Our target is a bacterial DUF2283 domain-containing protein.

Target sequence: MAEKLIFKYDREADILHIDKCLPYAEQESEEMGDDVVARLNPHTNEIENLEVLFFSARLLRNELLELPVIAEFQFAGRQVSGLAGH

Starting antibody Fv, numbered sequentially along each chain: VH: EVQLVESGGGLVQPGGSLRLSCAASGFTFSDYEMHWVRQAPGKGLEWVAYIIPSEDDTYYADSVKGRFTISADTSKNTAYLQMNSLRAEDTAVYYCARTGDEGYIIYRGFHYWGQGTLVTVSS VL: DIQMTQSPSSLSASVGDRVTITCRASQSIFVYLAWYQQKPGKAPKLLIYSASVLQSGVPSRFSGSRSGTDFTLTISSLQPEDFATYYCQQTNIMPATFGQGTKVEIK

Modelled complex:
Amino acid sequence: MAEKLIFKYDREADILHIDKCLPYAEQESEEMGDDVVARLNPHTNEIENLEVLFFSARLLRNELLELPVIAEFQFAGRQVSGLAGH
Amino acid sequence: EVQLVESGGGLVQPGGSLRLSCAASGFTFSDYEMHWVRQAPGKGLEWVAYIIPSEDDTYYADSVKGRFTISADTSKNTAYLQMNSLRAEDTAVYYCARTGDEGYIIYRGFHYWGQGTLVTVSS
Amino acid sequence: DIQMTQSPSSLSASVGDRVTITCRASQSIFVYLAWYQQKPGKAPKLLIYSASVLQSGVPSRFSGSRSGTDFTLTISSLQPEDFATYYCQQTNIMPATFGQGTKVEIK
């Protein structure tokens, strides 16, 4: 089942966290470009966390925040109806 | 007020065992990663291990893997480091440390440290 | 494992001097670097995290900066209480390795 995404802004570090789960030691890290860091499950390579660095400066630049990921929105606890696999 | 107090250090022979304790207070213990960091006399800091107190996630430095076991008892707000098959190079002051106010996020570094407990491994 | 190389290993300075200490990561750690101060017989004290964010209660004469995998701790005007050993630590991935330390001594 899909888990809720948790958005947490660390004002002191200026990092927006977008989490499927709590970060953990075994995760791998990868730069996704544009100062976005991904934390990856070391076994599945699925993205589990995104960390948007220098978040407040983006608001001042009047730029769109584009995350280099494909996403599907659904309510937590519902199955994805009618979609063929990924 | 966050406090961390280590205990259990002492003199032990090579091949022996010792169990360190880190008693924690002033915060919700289960919400934070607990780390052990050691420092050999006159040397730098070496990260040793961490636990999330649920004990679902532990990690060890290669230098201690297979010999040391980190654990936690949430009913006592205490983390433990069981050290087995001790070697002379394990001689150090052992600190327990907690991450900053975000709990599970290590990028804030270790804001809270205990006073350290000395382990001496000598024949 | 990520190796953190600090330089210099020691330095001598006078009160009022500007002091810089560098730390190089063996691979990208983004901004995830912390700086600590340690005095003899004491636990380390966190100064800076995320490369440049000053920990609460740390004097503003301390600052940190990053250029790629090179990180710098600067003390703008050295004070008597700043004579200590300084460590960097990468906080991107485990194991969260430390640099070997830089001792700052009174000239």

Every structure and binding effect we discuss is computed, not measured.

## Variant 1

We begin with heavy-chain I105F/light-chain M94G, which is expected to enhance affinity. Heavy-chain Ile105 only grazes target Lys8, whereas phenylalanine rests against both Lys8 and His17. Light-chain Met94 leans on target Ala25; with glycine, the two backbones hydrogen-bond instead. A broader ring and a closer backbone approach could each help, and both mutations enter our template, the best design so far.

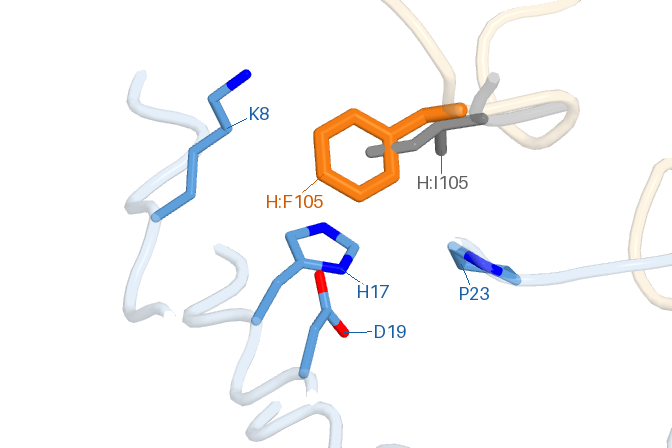
Heavy-chain I105F near target Lys8, His17, Asp19 and Pro23, with the old side chain gray, the new one orange and target residues blue. Throughout, dashed lines are the polar contacts of just the one model drawn; some don't hold up in repeat predictions, and the text doesn't count them.

## Variant 2

Heavy-chain Y59R/F105Q is predicted to destabilize the complex relative to that template. Arg59 forms a salt bridge with target Glu26 but gives up tyrosine's packing against Ala25 and Glu26. Gln105 lets go of target Lys8 and His17, and heavy-chain Tyr50 loses its hydrogen bond to the target's Ala25 backbone. The new charge pair apparently cannot repay these losses.

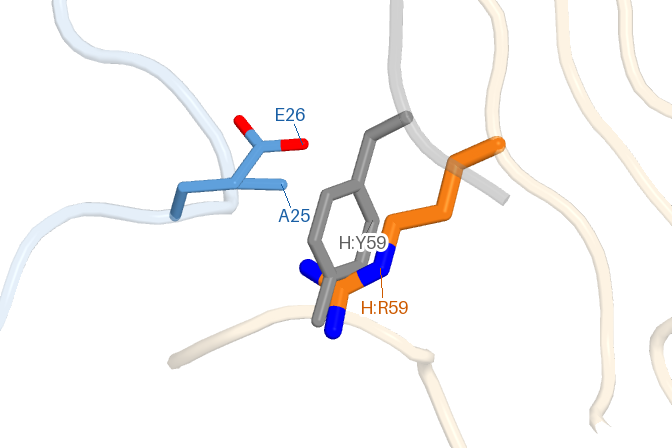
Heavy-chain Y59R beside target Ala25 and Glu26.

## Variant 3

With heavy-chain Y50L/light-chain S50I, we expect reduced affinity. Leucine lacks the hydroxyl that bonds to the target's Ala25 backbone, and it hardly reaches that residue. Light-chain Ile50 sits more snugly against target Ala13 than serine does, but light-chain Val53 loses target Glu12. The missing tyrosine is a plausible cause, though this pair cannot isolate it.

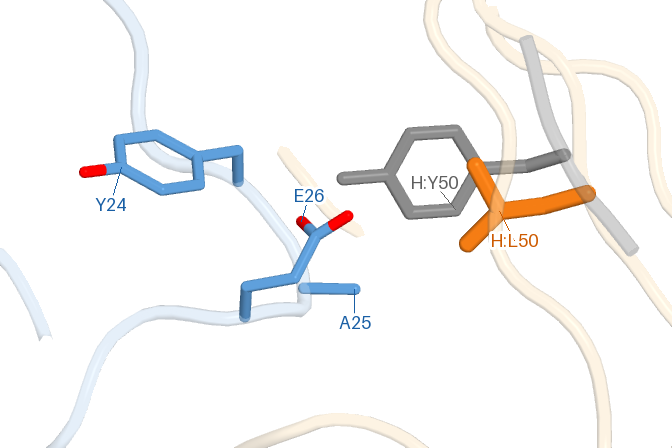
Heavy-chain Y50L with target Tyr24, Ala25 and Glu26.

## Variant 4

Next comes heavy-chain R108K/light-chain V53H, predicted to destabilize the complex. Lysine keeps arginine's salt bridge to target Asp10 and adds one to Glu12. Where valine nestles against target Glu12 and Ala13, histidine hydrogen-bonds to their backbones and still touches Ala13. These contacts look favorable and do not explain the result.

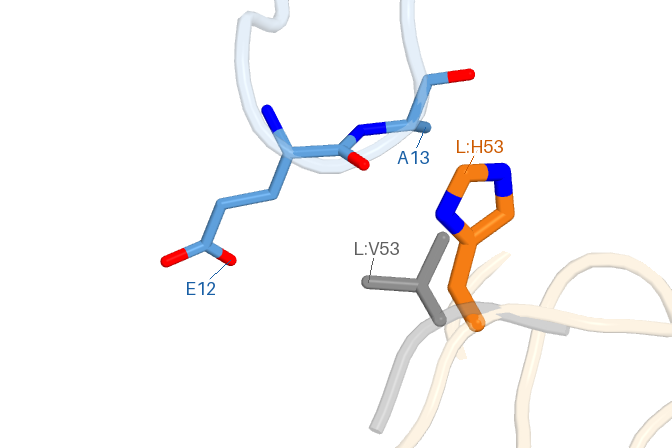
Light-chain V53H beside target Glu12 and Ala13.

## Variant 5

Heavy-chain Y59K, on its own, is expected to reduce affinity. Lysine might seem a natural partner for target Glu26, yet it only brushes that residue, and the ring's packing against Ala25 and Glu26 is gone. As with arginine here, heavy-chain Tyr50 loses its bond to the target backbone. This suggests that Tyr59 both covers the target loop and helps hold it in place for Tyr50.

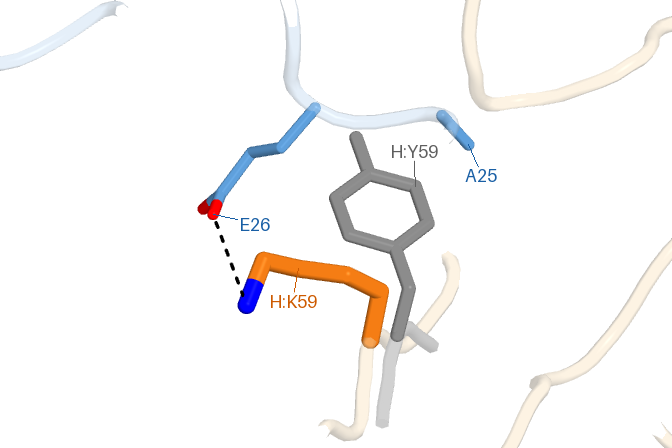
Heavy-chain Y59K near target Ala25 and Glu26.

## Variant 6

Light-chain N92H is predicted to stabilize the complex. Histidine preserves the hydrogen bond to target Ser29 and the backbone-mediated bond to Arg39, while trading asparagine's side-chain bond to Arg39 for packing against Ser29. Light-chain Val31 also slips away from target Leu53. The ring's fit seems to outweigh what is lost, and His92 joins the template.

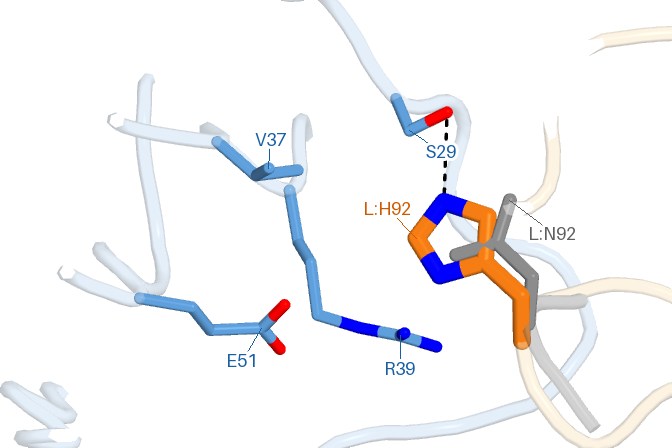
Light-chain N92H among target Ser29, Val37, Arg39 and Glu51.

## Variant 7

For heavy-chain E102D/light-chain Y32D, the expectation is sharply reduced affinity. Light-chain Tyr32 lies against target Ile15 and Glu51 and hydrogen-bonds to the latter; aspartate instead puts a negative charge beside that glutamate. Heavy-chain position 102 loses its backbone-mediated bond to target Lys8. Repulsion and lost contacts probably both matter, despite some new packing elsewhere in CDR-H3.

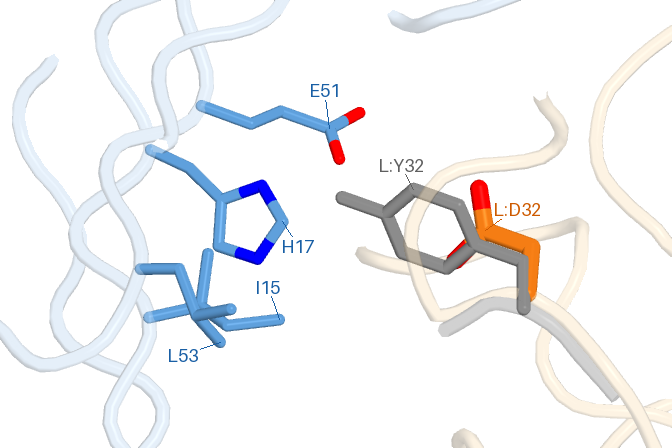
Light-chain Y32D with target Ile15, His17, Glu51 and Leu53.

## Variant 8

Now take heavy-chain Y59I/Y104F, which is predicted to destabilize the complex substantially. Ile59 still meets target Ala25 and Glu26, while Phe104 keeps target Leu22 but loses Lys8. The ring at 59 or the hydroxyl at 104 may matter, but such modest contact changes do not fully account for so large an effect.

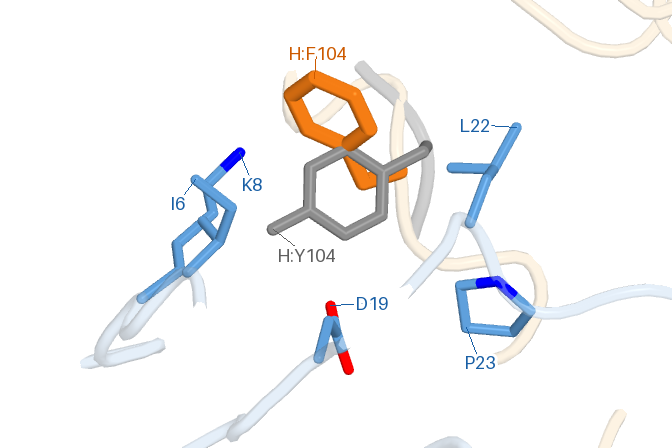
Heavy-chain Y104F among target Ile6, Lys8, Asp19, Leu22 and Pro23.

## Variant 9

Heavy-chain D57S leaves predicted affinity essentially unchanged. Aspartate sits near the like charge of target Glu26, and serine makes no lasting contact. Perhaps water already screens that repulsion, leaving little to gain. The template keeps Asp57.

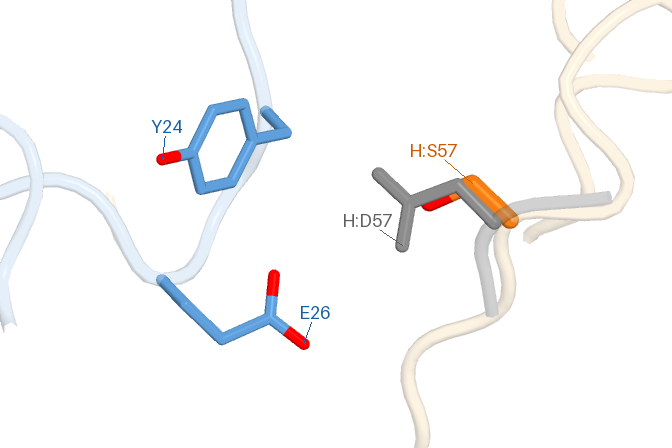
Heavy-chain D57S near target Tyr24 and Glu26.

## Variant 10

Heavy-chain Y107Q/light-chain G94A is expected to reduce affinity greatly. Heavy-chain Tyr107 both presses against and hydrogen-bonds to target His17; glutamine abandons it for a bond to Glu51. Light-chain Ala94 touches target Ala25 but lacks glycine's backbone-to-backbone bond, possibly because even a methyl group disturbs the geometry. Either loss could dominate.

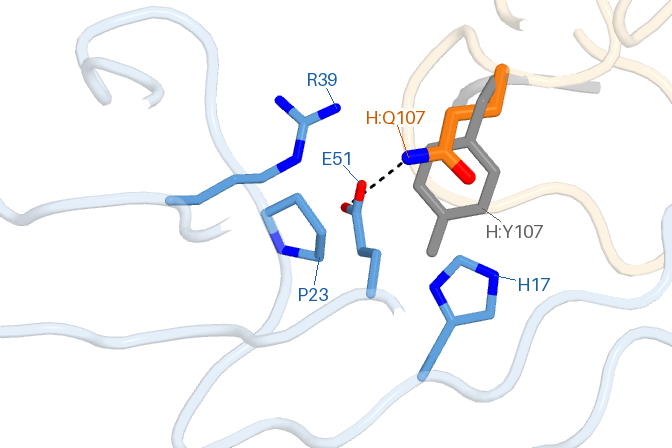
Heavy-chain Y107Q with target His17, Pro23, Arg39 and Glu51.

## Variant 11

Heavy-chain E33Y/E55I is expected to enhance affinity. Glu33 merely skims target Pro23, whereas tyrosine reaches its backbone with a hydrogen bond. Ile55 gives up glutamate's contact with target Leu22, and heavy-chain Phe105 gains one with target Asp10. The new bond may help, as may shedding negative charge against an acidic target. We cannot divide the credit, and both mutations carry forward.

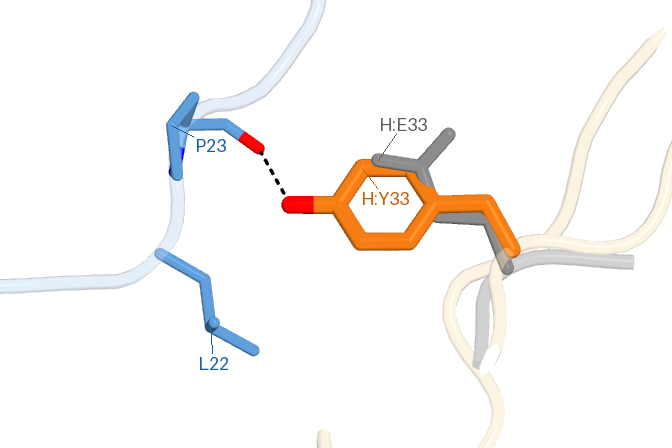
Heavy-chain E33Y beside target Leu22 and Pro23.

## Variant 12

With heavy-chain T99P, the complex is predicted to be about as stable as before. Neither residue engages the target steadily, although light-chain Tyr49 picks up contact with target Glu12. The base of CDR-H3 seems to tolerate proline's rigidity without benefiting, so we retain threonine.

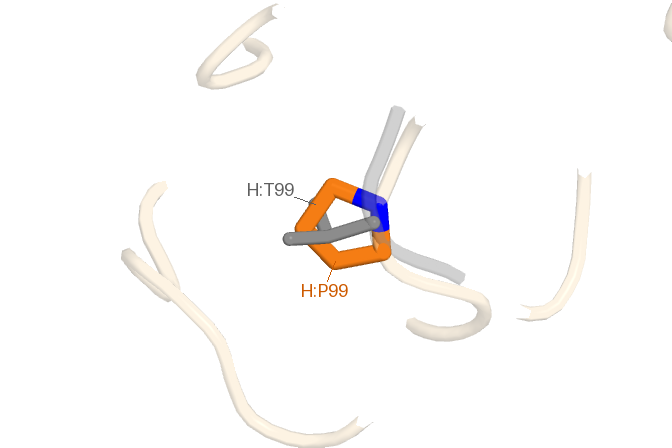
Heavy-chain T99P, with no target residue close enough to draw.

## Variant 13

We turn to heavy-chain I52F/G100D, predicted to destabilize the complex. Position 52 switches from target Tyr24 to Leu22, while position 100 has no persistent target contact before or after. The larger ring may fit poorly, or replacing glycine may strain CDR-H3.

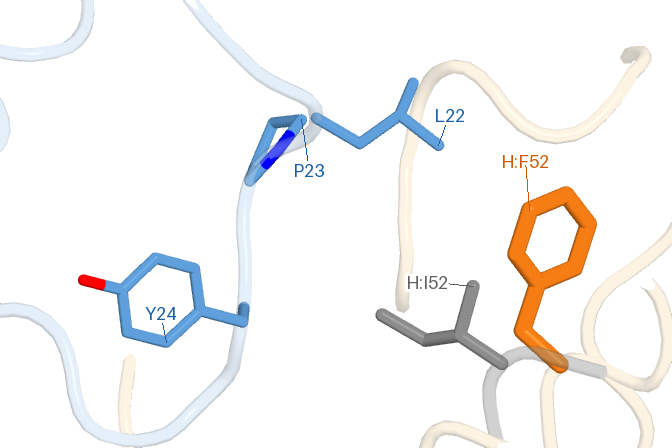
Heavy-chain I52F near target Leu22, Pro23 and Tyr24.

## Variant 14

Heavy-chain I52F alone is expected to reduce affinity. We see the same switch from target Tyr24 to Leu22, so the penalty does not require G100D. Compact, branched isoleucine apparently suits this spot better than a bulky ring.

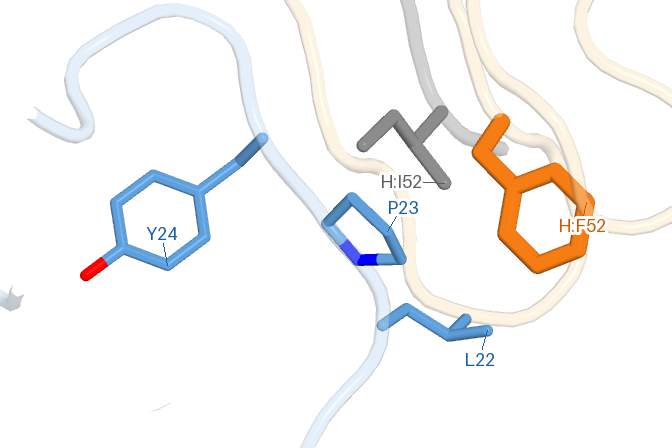
Heavy-chain I52F with target Leu22, Pro23 and Tyr24.

## Variant 15

The prediction for heavy-chain Y50I is a destabilized complex. Like leucine earlier, isoleucine scarcely reaches target Ala25 and cannot hydrogen-bond to its backbone. Light-chain His92 gains a bond to target Arg39, apparently without compensating. This single mutation supports the idea that tyrosine's reach and hydroxyl matter here.

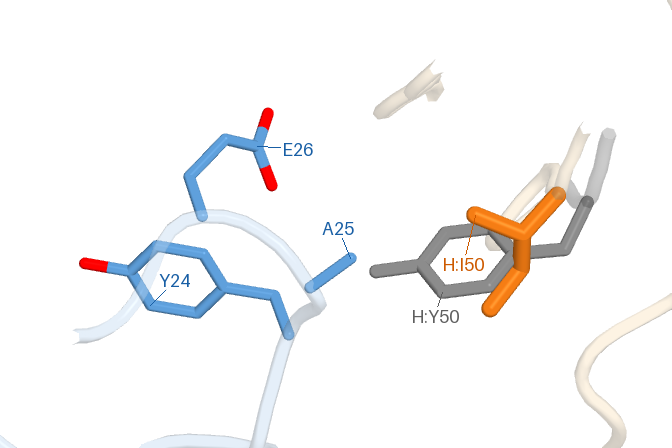
Heavy-chain Y50I beside target Tyr24, Ala25 and Glu26.

## What the predictions favor

Our best design combines heavy-chain E33Y/E55I/I105F with light-chain N92H/M94G. Its predicted affinity is far better than the starting antibody's, with moderate confidence in the modelled interface.

Final sequence: VH: EVQLVESGGGLVQPGGSLRLSCAASGFTFSDYYMHWVRQAPGKGLEWVAYIIPSIDDTYYADSVKGRFTISADTSKNTAYLQMNSLRAEDTAVYYCARTGDEGYFIYRGFHYWGQGTLVTVSS VL: DIQMTQSPSSLSASVGDRVTITCRASQSIFVYLAWYQQKPGKAPKLLIYSASVLQSGVPSRFSGSRSGTDFTLTISSLQPEDFATYYCQQTHIGPATFGQGTKVEIK

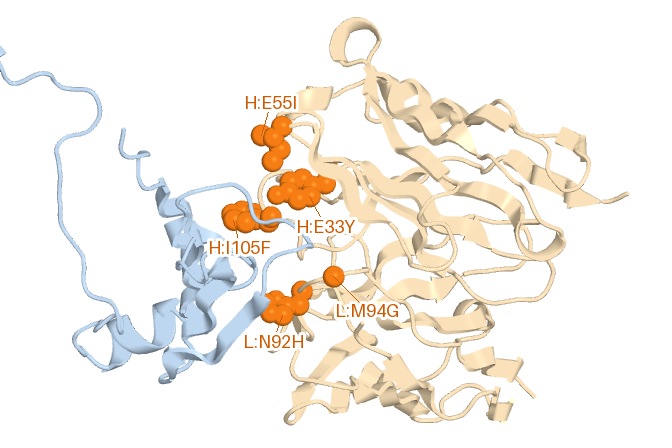
The whole final complex, with the target pale blue, the antibody pale orange and side chains that differ from the start as orange spheres.

Along the target's Pro23 to Glu26 loop, the predictions favor backbone hydrogen bonds backed by close packing. Heavy-chain Tyr33 and Tyr50 and light-chain Gly94 supply the bonds, while heavy-chain Ile52 and Tyr59 add a branched side chain and a flat ring.

Across the target's strands, they favor aromatics. Heavy-chain Tyr104, Phe105 and Tyr107 cover the patch around target Lys8, Asp10 and His17, where heavy-chain Arg108 pairs with Asp10. Light-chain Tyr32 meets target Ile15 and Glu51, and light-chain His92 fits against target Ser29. Several of these preferences rest on paired mutations and remain tentative.

The predictions argue against aliphatic replacements for heavy-chain Tyr50, a bulky ring at heavy-chain 52, a positive charge in place of heavy-chain Tyr59 and, probably, an acid facing target Glu51. Above all, they favor keeping well-seated rings and bonds to the target backbone over trading them for a new salt bridge.